# An antibody Fv against steroid Delta-isomerase

Target, steroid Delta-isomerase from Actinomycetes: MAAQQIRETAERYVQLVATGPTSEILSLYAPDAVVEDPIGSDPRHGHEAIEQLYQALESMERKTELHAARIVGNHAAVSFTLVGEAGGHRMTLSAIDAMEFDEQGRITSMRAYWGPRRPDQRTDLSPATGPSAR

Starting antibody Fv: VH: EVQLVESGGVVVQPGGSLRLSCAASGFTFRYRIMSWVRQAPGKGLEWVSLISTSGEEIYYADSVKGRFTISRDNSKNSLYLQMSSLRAEDTALYYCASHLDGFAALFITGMAVWGKGTTVTVSS VL: DIQMTQSPSSLSASVGDRVTITCQASQVIKRALNWYQQKPGKAPKLLIYDASRLQTGVPSRFSGSGSGTDFTFTISSLQPEDIATYYCQQSYSGPLTFGPGTKVDIK

Backbone model:
Amino acid sequence: MAAQQIRETAERYVQLVATGPTSEILSLYAPDAVVEDPIGSDPRHGHEAIEQLYQALESMERKTELHAARIVGNHAAVSFTLVGEAGGHRMTLSAIDAMEFDEQGRITSMRAYWGPRRPDQRTDLSPATGPSAR
Amino acid sequence: EVQLVESGGVVVQPGGSLRLSCAASGFTFRYRIMSWVRQAPGKGLEWVSLISTSGEEIYYADSVKGRFTISRDNSKNSLYLQMSSLRAEDTALYYCASHLDGFAALFITGMAVWGKGTTVTVSS
Amino acid sequence: DIQMTQSPSSLSASVGDRVTITCQASQVIKRALNWYQQKPGKAPKLLIYDASRLQTGVPSRFSGSGSGTDFTFTISSLQPEDIATYYCQQSYSGPLTFGPGTKVDIK
Repeated sequence: MAAQQIRETAERYVQLVATGPTSEILSLYAPDAVVEDPIGSDPRHGHEAIEQLYQALESMERKTELHAARIVGNHAAVSFTLVGEAGGHRMTLSAIDAMEFDEQGRITSMRAYWGPRRPDQRTDLSPATGPSAR
Repeated sequence: EVQLVESGGVVVQPGGSLRLSCAASGFTFRYRIMSWVRQAPGKGLEWVSLISTSGEEIYYADSVKGRFTISRDNSKNSLYLQMSSLRAEDTALYYCASHLDGFAALFITGMAVWGKGTTVTVSS
Repeated sequence: DIQMTQSPSSLSASVGDRVTITCQASQVIKRALNWYQQKPGKAPKLLIYDASRLQTGVPSRFSGSGSGTDFTFTISSLQPEDIATYYCQQSYSGPLTFGPGTKVDIK
């Protein structure tokens, strides 16, 4: 599997999370793919269960920003931010998605890493161009 | 077993203060948006407050804004509601509720898990 | 704030009847509408989310439809255990708001 093909699929995934439709997101997944989002939640097996995950996004204004993708063999780690609004509610997710791919370039496994930091941890890592936490 | 258990409801005088607690078990609490919902005797459901997974995005119903403070402690799997300047109309059964999980849990959806509630009575 | 209304406020029907409850939002909420069942003395139970999606473990006789401002909840064949008050609730915009409820009884 060429690393460039995997990178392009990961980039398209992040774009489709922002724009949909859900059917295009599902087309990136193998039919029997397994998704754990976030890590530690009950796994979603197959397109029907995975569809539920993304359909909730269709009701809201949203955008994504890809930060990095790292490819090793048939695996990718993808870092991105998702911002969504519905009415007066604004929510932000910063996630790393770990993905595995089959020989056809479809996602067979996806595990999303996101969640709150503990209150006593510093999150303001301020390189010259990095995101500002404060 | 997925469970939410509220506590702290008592009879208090008008103008008083009270802290409600909700203990979560059987699911990954830190990944869930949480709400408080109340129901006055013989009345319908009224949403009170919502707190994001990190605790940094917080919303209140207008009827309680400035008087109630929602908080969470993810290390203790606990949700709280600090109530002050209590009024007779705050008398209700207070429910703790967890919103649907998954990637879309960042966006407010249905409240899938409910406790049995704790009763607050504001009476002189 | 988005106001939610429900119709009817109460109804009585026979076992096996089709029951329809409507819910209207004061402004467009797309599909961000949920339906709850509450039996006397019990906590609410989520039945339908995102206007039409059935929550896990909920019988298929329950369904929802609609988008925008007008929503419908249907029980295709009323059962004795469906005696309850049903609430719609919008999750589009803060503050979150419930409809006033519809009480469903058996004749």

The site on the target spanned a helix around Gln52 to Ser59, strands bearing Phe80, Leu82, His89 to Leu93 and Asp97, and loops around Asp37 and Trp114. HC and LC denote the antibody's heavy and light chains, and numbering runs sequentially along each chain. All structures and outcomes here are a model's predictions, unverified by measurement.

A script chose the replacements. Each design was built on, and compared with, the incumbent, meaning the best design up to that point.

## The CDR loops and the target's helix

HC A105G + HC T109R, against the target: predicted favorable. The starting antibody had no reliably modelled placement, so there were no earlier contacts to compare. In the new complex, HC Arg109 of CDR-H3 lay against Ala56 on the target's helix, while HC Gly105 made no consistent contact. Arginine's long chain may have supplied reach, and glycine may have freed the loop to bend, but their contributions could not be separated. This design became the incumbent.

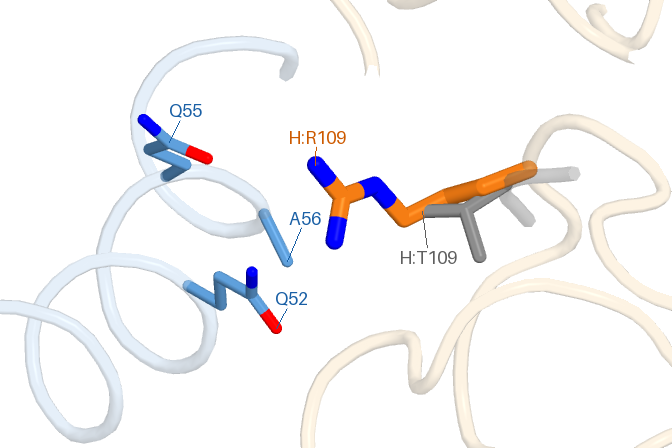
HC T109R beside target Gln52, Gln55 and Ala56, with the old side chain gray, the new one orange and target residues blue, as in all close-ups. The close-ups each come from a single predicted structure, whose polar contacts are dashed; a bond that most other predictions lack is treated as absent in the text.

Against the incumbent, HC Y31F + HC L106V + LC R53Y likely won on binding. In CDR-H1, HC Phe31 kept the tyrosine's packing on target Pro38 and Ser41 and added Gly40, but lost a hydrogen bond to the Ile39 backbone. In CDR-H3, HC Val106 touched target Leu82 as well as Met91 and Leu93, which the leucine had already reached. In CDR-L2, LC Tyr53 stayed against target Gln55 but gave up the arginine's salt bridge with Glu58.

HC Ser75 also came to rest on target Pro119. Better nonpolar fit may have outweighed the lost polar bonds, although no single replacement could be credited. All three were carried forward.

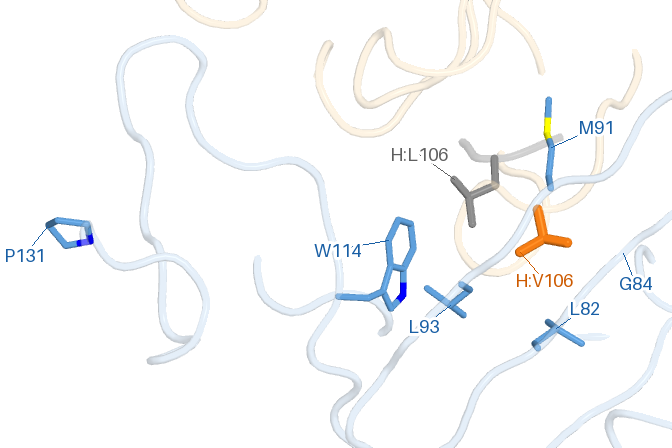
HC L106V among target Leu82, Met91, Leu93 and Trp114.

The HC G105S + LC D50Q variant was expected to keep the incumbent's affinity. HC Gly105 had only grazed target Met91 and Trp114, and the serine packed against Trp114. LC Asp50 of CDR-L2 had skimmed the helix, whereas the longer, neutral glutamine lay on target Gln55 and hydrogen-bonded to its backbone.

Other hydrogen bonds to the helix appeared, but HC Ala104 left target Trp114 and LC Gly94 lost its backbone bond to target His89. The gains and losses may have cancelled, and neither replacement was kept.

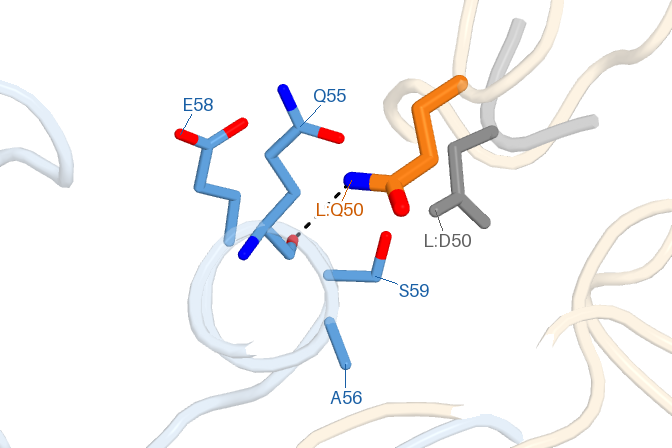
LC D50Q next to target Gln55, Ala56, Glu58 and Ser59.

## The rim around target His89

The computed effect of HC E57Y + LC Y53S on binding was neutral. In CDR-H2, HC Glu57 had packed on target Met91, and the tyrosine met His89 instead. The small LC Ser53 retained little of the ring's contact with target Gln55.

The antibody also shifted. HC Tyr59 gained a hydrogen bond to target His89 and HC Phe31 reached Pro116, while HC Ile108 left Met91 and HC Ser75 left Pro119. One set of contacts seemed to have been exchanged for a comparable one, and the incumbent stood.

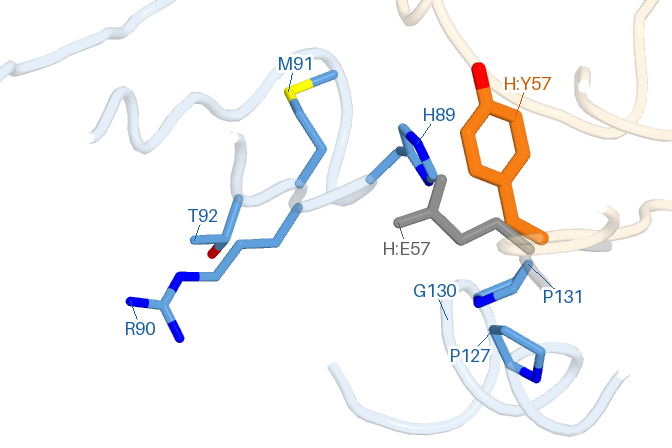
HC E57Y near target His89, Arg90, Met91 and Thr92.

The annotation for LC G94P was affinity-neutral, as predicted by the model. The proline in CDR-L3 preserved the glycine's backbone hydrogen bond to target His89 and added packing against that residue, while HC Phe107 picked up target Leu82. The loop evidently accommodated a rigid residue, but the contacts did not explain why the extra packing brought no benefit. Glycine stayed.

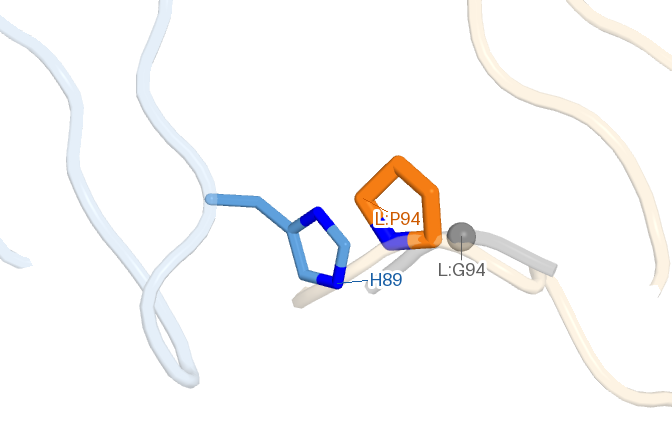
LC G94P beside target His89.

## CDR-H3 and the target's strands

The thing to know about HC A104Y was that it strengthened the modelled interaction with the target. The alanine in CDR-H3 had touched only target Leu93 and Trp114. Tyrosine kept both, extended to Asp37, Phe80, Leu82, Ala95, Asp97 and Ala112, and hydrogen-bonded to Asp97.

This pattern suggested a largely nonpolar pocket, with an acidic group in its lining, that alanine had left mostly empty. Tyrosine suits such a space because its ring covers the hydrophobic walls while its hydroxyl can donate a hydrogen bond to the carboxylate. The design became the incumbent.

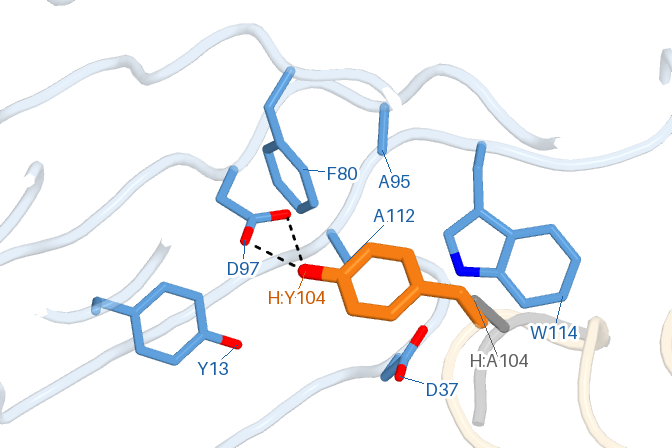
HC A104Y among target Tyr13, Asp37, Phe80, Ala95, Asp97, Ala112 and Trp114.

HC I108F + LC S93Q + LC G94N, against the target: predicted unfavorable. HC Ile108 had packed on target His89 and Met91, but the phenylalanine found no lasting partner. In CDR-L3, LC Gln93 rested on target Gly87, which the serine had only brushed, and LC Asn94 lost the glycine's faint contact with Gly88 and His89.

The antibody moved, and although HC Arg109 gained a hydrogen bond to the backbone of target Gln52, HC Tyr104 lost Phe80 and Ala112, and HC Val106 lost Leu93. The bulkier side chains together may have unseated CDR-H3. All three were dropped.

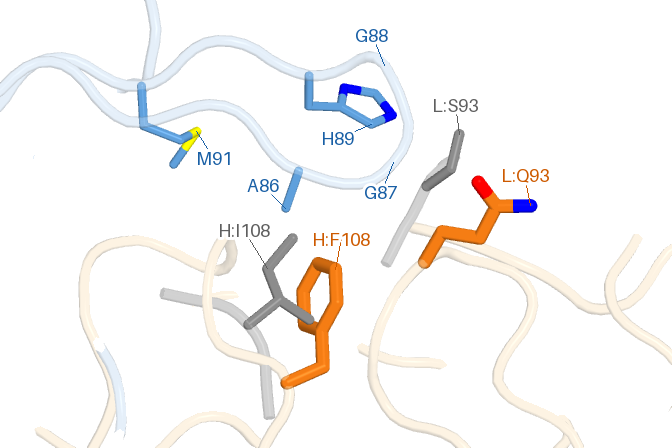
LC S93Q and HC I108F near target Ala86, Gly87, Gly88, His89 and Met91.

Against the incumbent, HC F103P likely won on binding by a wide margin. The phenylalanine in CDR-H3 had packed on target Val17, Leu53, Tyr54, Leu57 and Leu82. Proline gave up Val17 and Leu82 and sat along the helix, on Leu53, Tyr54, Ala56 and Leu57.

Next door, HC Tyr104 gained a hydrogen bond to target Tyr13 while losing its packing on Asp37. Farther away, HC Trp47 met target His89 and HC Tyr59 met Arg90. Proline is compact and restricts the backbone, so it may have relieved crowding or held the loop in a shape that seated the tyrosine better. It was carried forward.

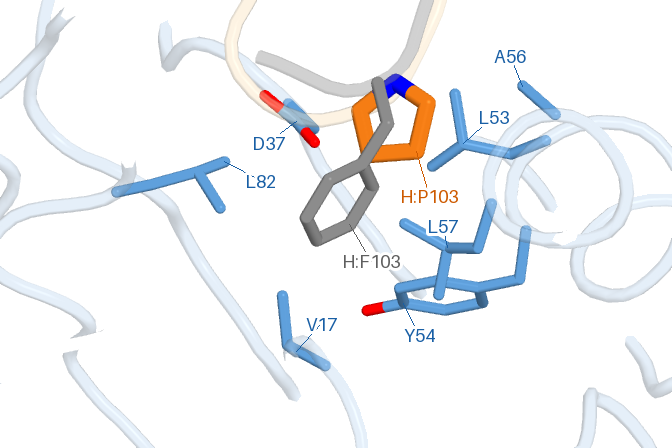
HC F103P with target Val17, Leu53, Tyr54, Ala56, Leu57 and Leu82.

## CDR-L3 and the end of the target's helix

The HC I58T + LC Y92R variant was expected to gain affinity for the target. HC position 58, in CDR-H2, had no persistent contact with either side chain. In CDR-L3, LC Tyr92 had packed on target Ser59 and hydrogen-bonded to Glu61. Arginine kept the packing, formed a salt bridge with Glu61 and bonded to the Ser59 backbone.

LC Lys30 and LC Arg31 also engaged target Ser59. A positive side chain suits a glutamate beside the end of a helix, where backbone carbonyls are available. That made arginine the more plausible contributor, though it was not tested alone. Both replacements entered the incumbent.

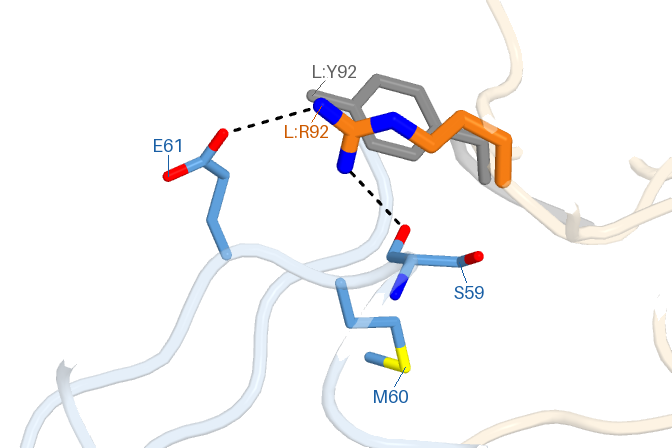
LC Y92R next to target Ser59, Met60 and Glu61.

## The pocket around target Asp97

The computed effect of HC Y104F on binding was detrimental. Phenylalanine retained nearly all of the tyrosine's packing and its backbone hydrogen bond to target Asp37. Without a hydroxyl, however, it could not bond to target Tyr13 or Asp97.

The salt bridge between HC Asp101 and target Arg44 also disappeared, as did the contacts of LC Lys30 and LC Arg31 with target Ser59. Filling the pocket was apparently not enough, perhaps because its polar groups were left covered without a partner. Tyrosine was retained.

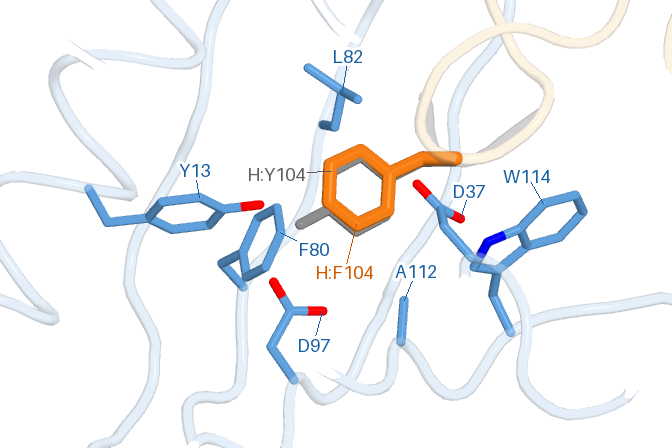
HC Y104F among target Tyr13, Asp37, Phe80, Leu82, Asp97, Ala112 and Trp114.

The predicted annotation for HC T53P + HC Y104S was strongly affinity-reducing. In CDR-H2, HC Thr53 had packed on target Trp114 and Pro116, and proline kept only Pro116. HC Ser104 preserved the backbone bond to target Asp37 and touched Trp114, but lost the remaining pocket contacts, including the bonds to Tyr13 and Asp97.

LC Lys30 and LC Arg31 again let go of target Ser59. Vacating the pocket while loosening the hold on Trp114 offered a reasonable explanation, but this design alone could not apportion the loss. It was discarded.

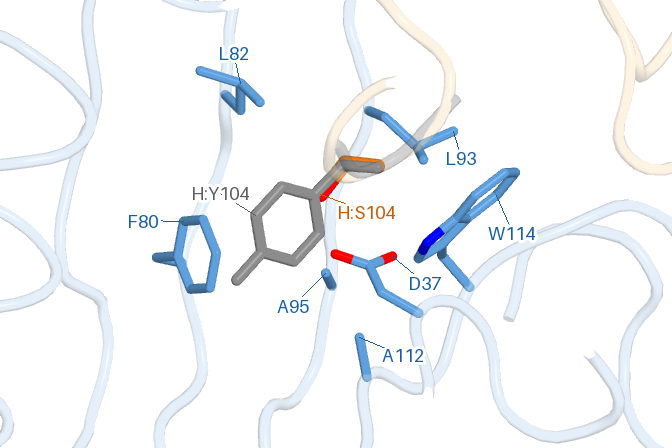
HC Y104S with target Asp37, Phe80, Leu82, Leu93, Ala95, Ala112 and Trp114.

The thing to know about HC Y104S alone was that it weakened the modelled interaction with the target. Of the tyrosine's contacts, only the backbone bond to target Asp37 survived. HC Pro103 lost target Ala56, and the light chain rearranged around Ser59, with LC Ala32 gaining contact as LC Lys30 and LC Arg31 lost it.

Serine has a hydroxyl but presumably could not carry it far enough. Together with the phenylalanine result, this argued that the position needed both ring and hydroxyl. The loss was milder than in the paired design, suggesting that HC T53P had added a cost there. The incumbent remained.

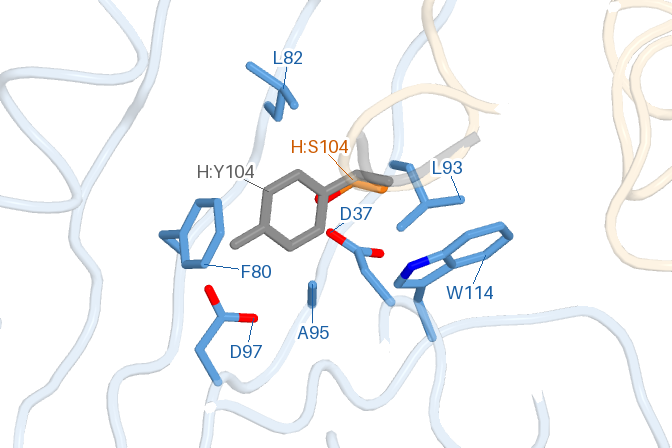
HC Y104S beside target Asp37, Phe80, Leu82, Asp97 and Trp114.

## The edges of the interface

LC Y49R, against the target: no predicted effect. This framework tyrosine had hardly reached target Gln52, and the arginine hydrogen-bonded to Gln55. HC Ile108 gained target Met60, but HC Pro103 lost Leu57, HC Arg109 lost its bond to the Gln52 backbone, and LC Lys30 left Ser59. A surface hydrogen bond competes with water and may merely have offset those losses. The replacement was not adopted.

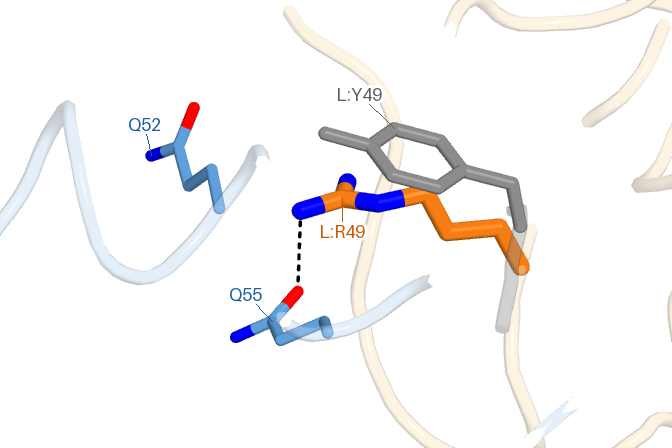
LC Y49R near target Gln52 and Gln55.

Against the incumbent, LC G94S likely tied on binding. The glycine had made a backbone-to-backbone hydrogen bond with target Ala86. With serine, the backbone bonded to Gly87 and His89 instead, and the residue packed on His89.

LC Ser93 and HC Ile108 gained contacts nearby, while HC Trp47, HC Tyr59 and HC Asp101 lost interactions with target His89, Arg90 and Arg44, respectively. As with proline at this position, added local contact brought no net gain, so glycine stayed.

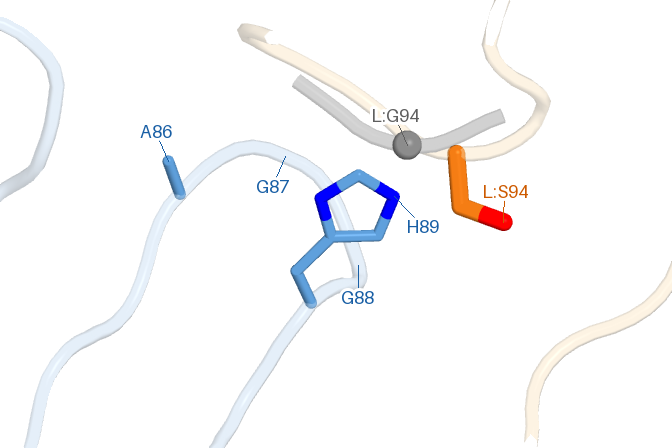
LC G94S beside target Ala86, Gly87, Gly88 and His89.

The HC R30Y + HC F31E + HC Y59R variant was expected to lose a great deal of affinity for the target. In CDR-H1, HC Tyr30 kept target Pro116 but lost Arg118, which removed both a packing contact and a close pairing of positive charges. HC Glu31 kept target Pro38 but lost Ser41. In CDR-H2, HC Arg59 still touched target His89 but lost the tyrosine's packing and hydrogen bond at Arg90.

HC Trp47, HC Thr53 and HC Glu57 also lost contacts. Exchanging aromatic rings for charges, one beside a proline and another near an arginine, may have outweighed any relief of repulsion at Arg118. The individual effects were unresolved, and none of the three was kept.

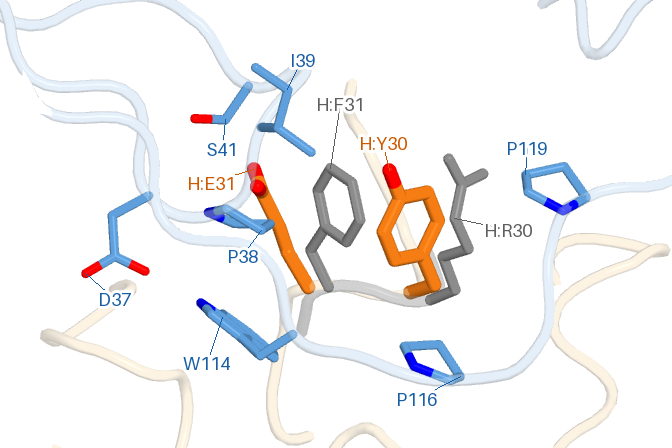
HC R30Y and HC F31E near target Asp37, Pro38, Ser41, Trp114 and Pro116.

## The whole interface

The best design overall was the incumbent established by HC I58T + LC Y92R. It also carried HC Y31F, F103P, A104Y, A105G, L106V and T109R, and LC R53Y. It had a confidently modelled interface and was predicted to bind far better than the start.

Final antibody Fv: VH: EVQLVESGGVVVQPGGSLRLSCAASGFTFRFRIMSWVRQAPGKGLEWVSLISTSGEETYYADSVKGRFTISRDNSKNSLYLQMSSLRAEDTALYYCASHLDGPYGVFIRGMAVWGKGTTVTVSS VL: DIQMTQSPSSLSASVGDRVTITCQASQVIKRALNWYQQKPGKAPKLLIYDASYLQTGVPSRFSGSGSGTDFTFTISSLQPEDIATYYCQQSRSGPLTFGPGTKVDIK

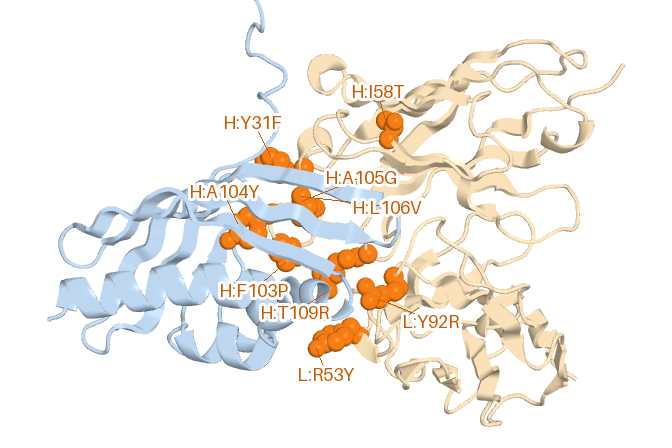
The final complex, with the target pale blue, the antibody pale orange and the side chains that differ from the start as orange spheres.

The predictions favored an interface centered on CDR-H3, with the clearest evidence at HC positions 103 and 104. Position 104 called for tyrosine, its ring against target Phe80, Leu82 and Trp114 and its hydroxyl reaching Tyr13 and Asp97. Position 103 did much better with compact proline against the helix than with phenylalanine. Nonpolar HC Val106, Phe107 and Ile108 covered the surface around target Leu57, Leu82, Met91 and Leu93.

Around this center, on evidence from combined replacements, the predictions favored arginine at LC 92 facing target Glu61 and Ser59, arginine at HC 109 along the helix, and aromatic rings at HC 31 and HC 59, against target Pro38 and Arg90. Extra contacts with target Gln55, or from LC 94 to His89, offered no predicted gain.

The main things to avoid were removing the hydroxyl or the ring at HC 104. Proline at HC 53, charges at HC 31 and 59, and bulkier residues at HC 108 and LC 93 and 94 were also suspect, though those predicted losses came only from designs with several replacements.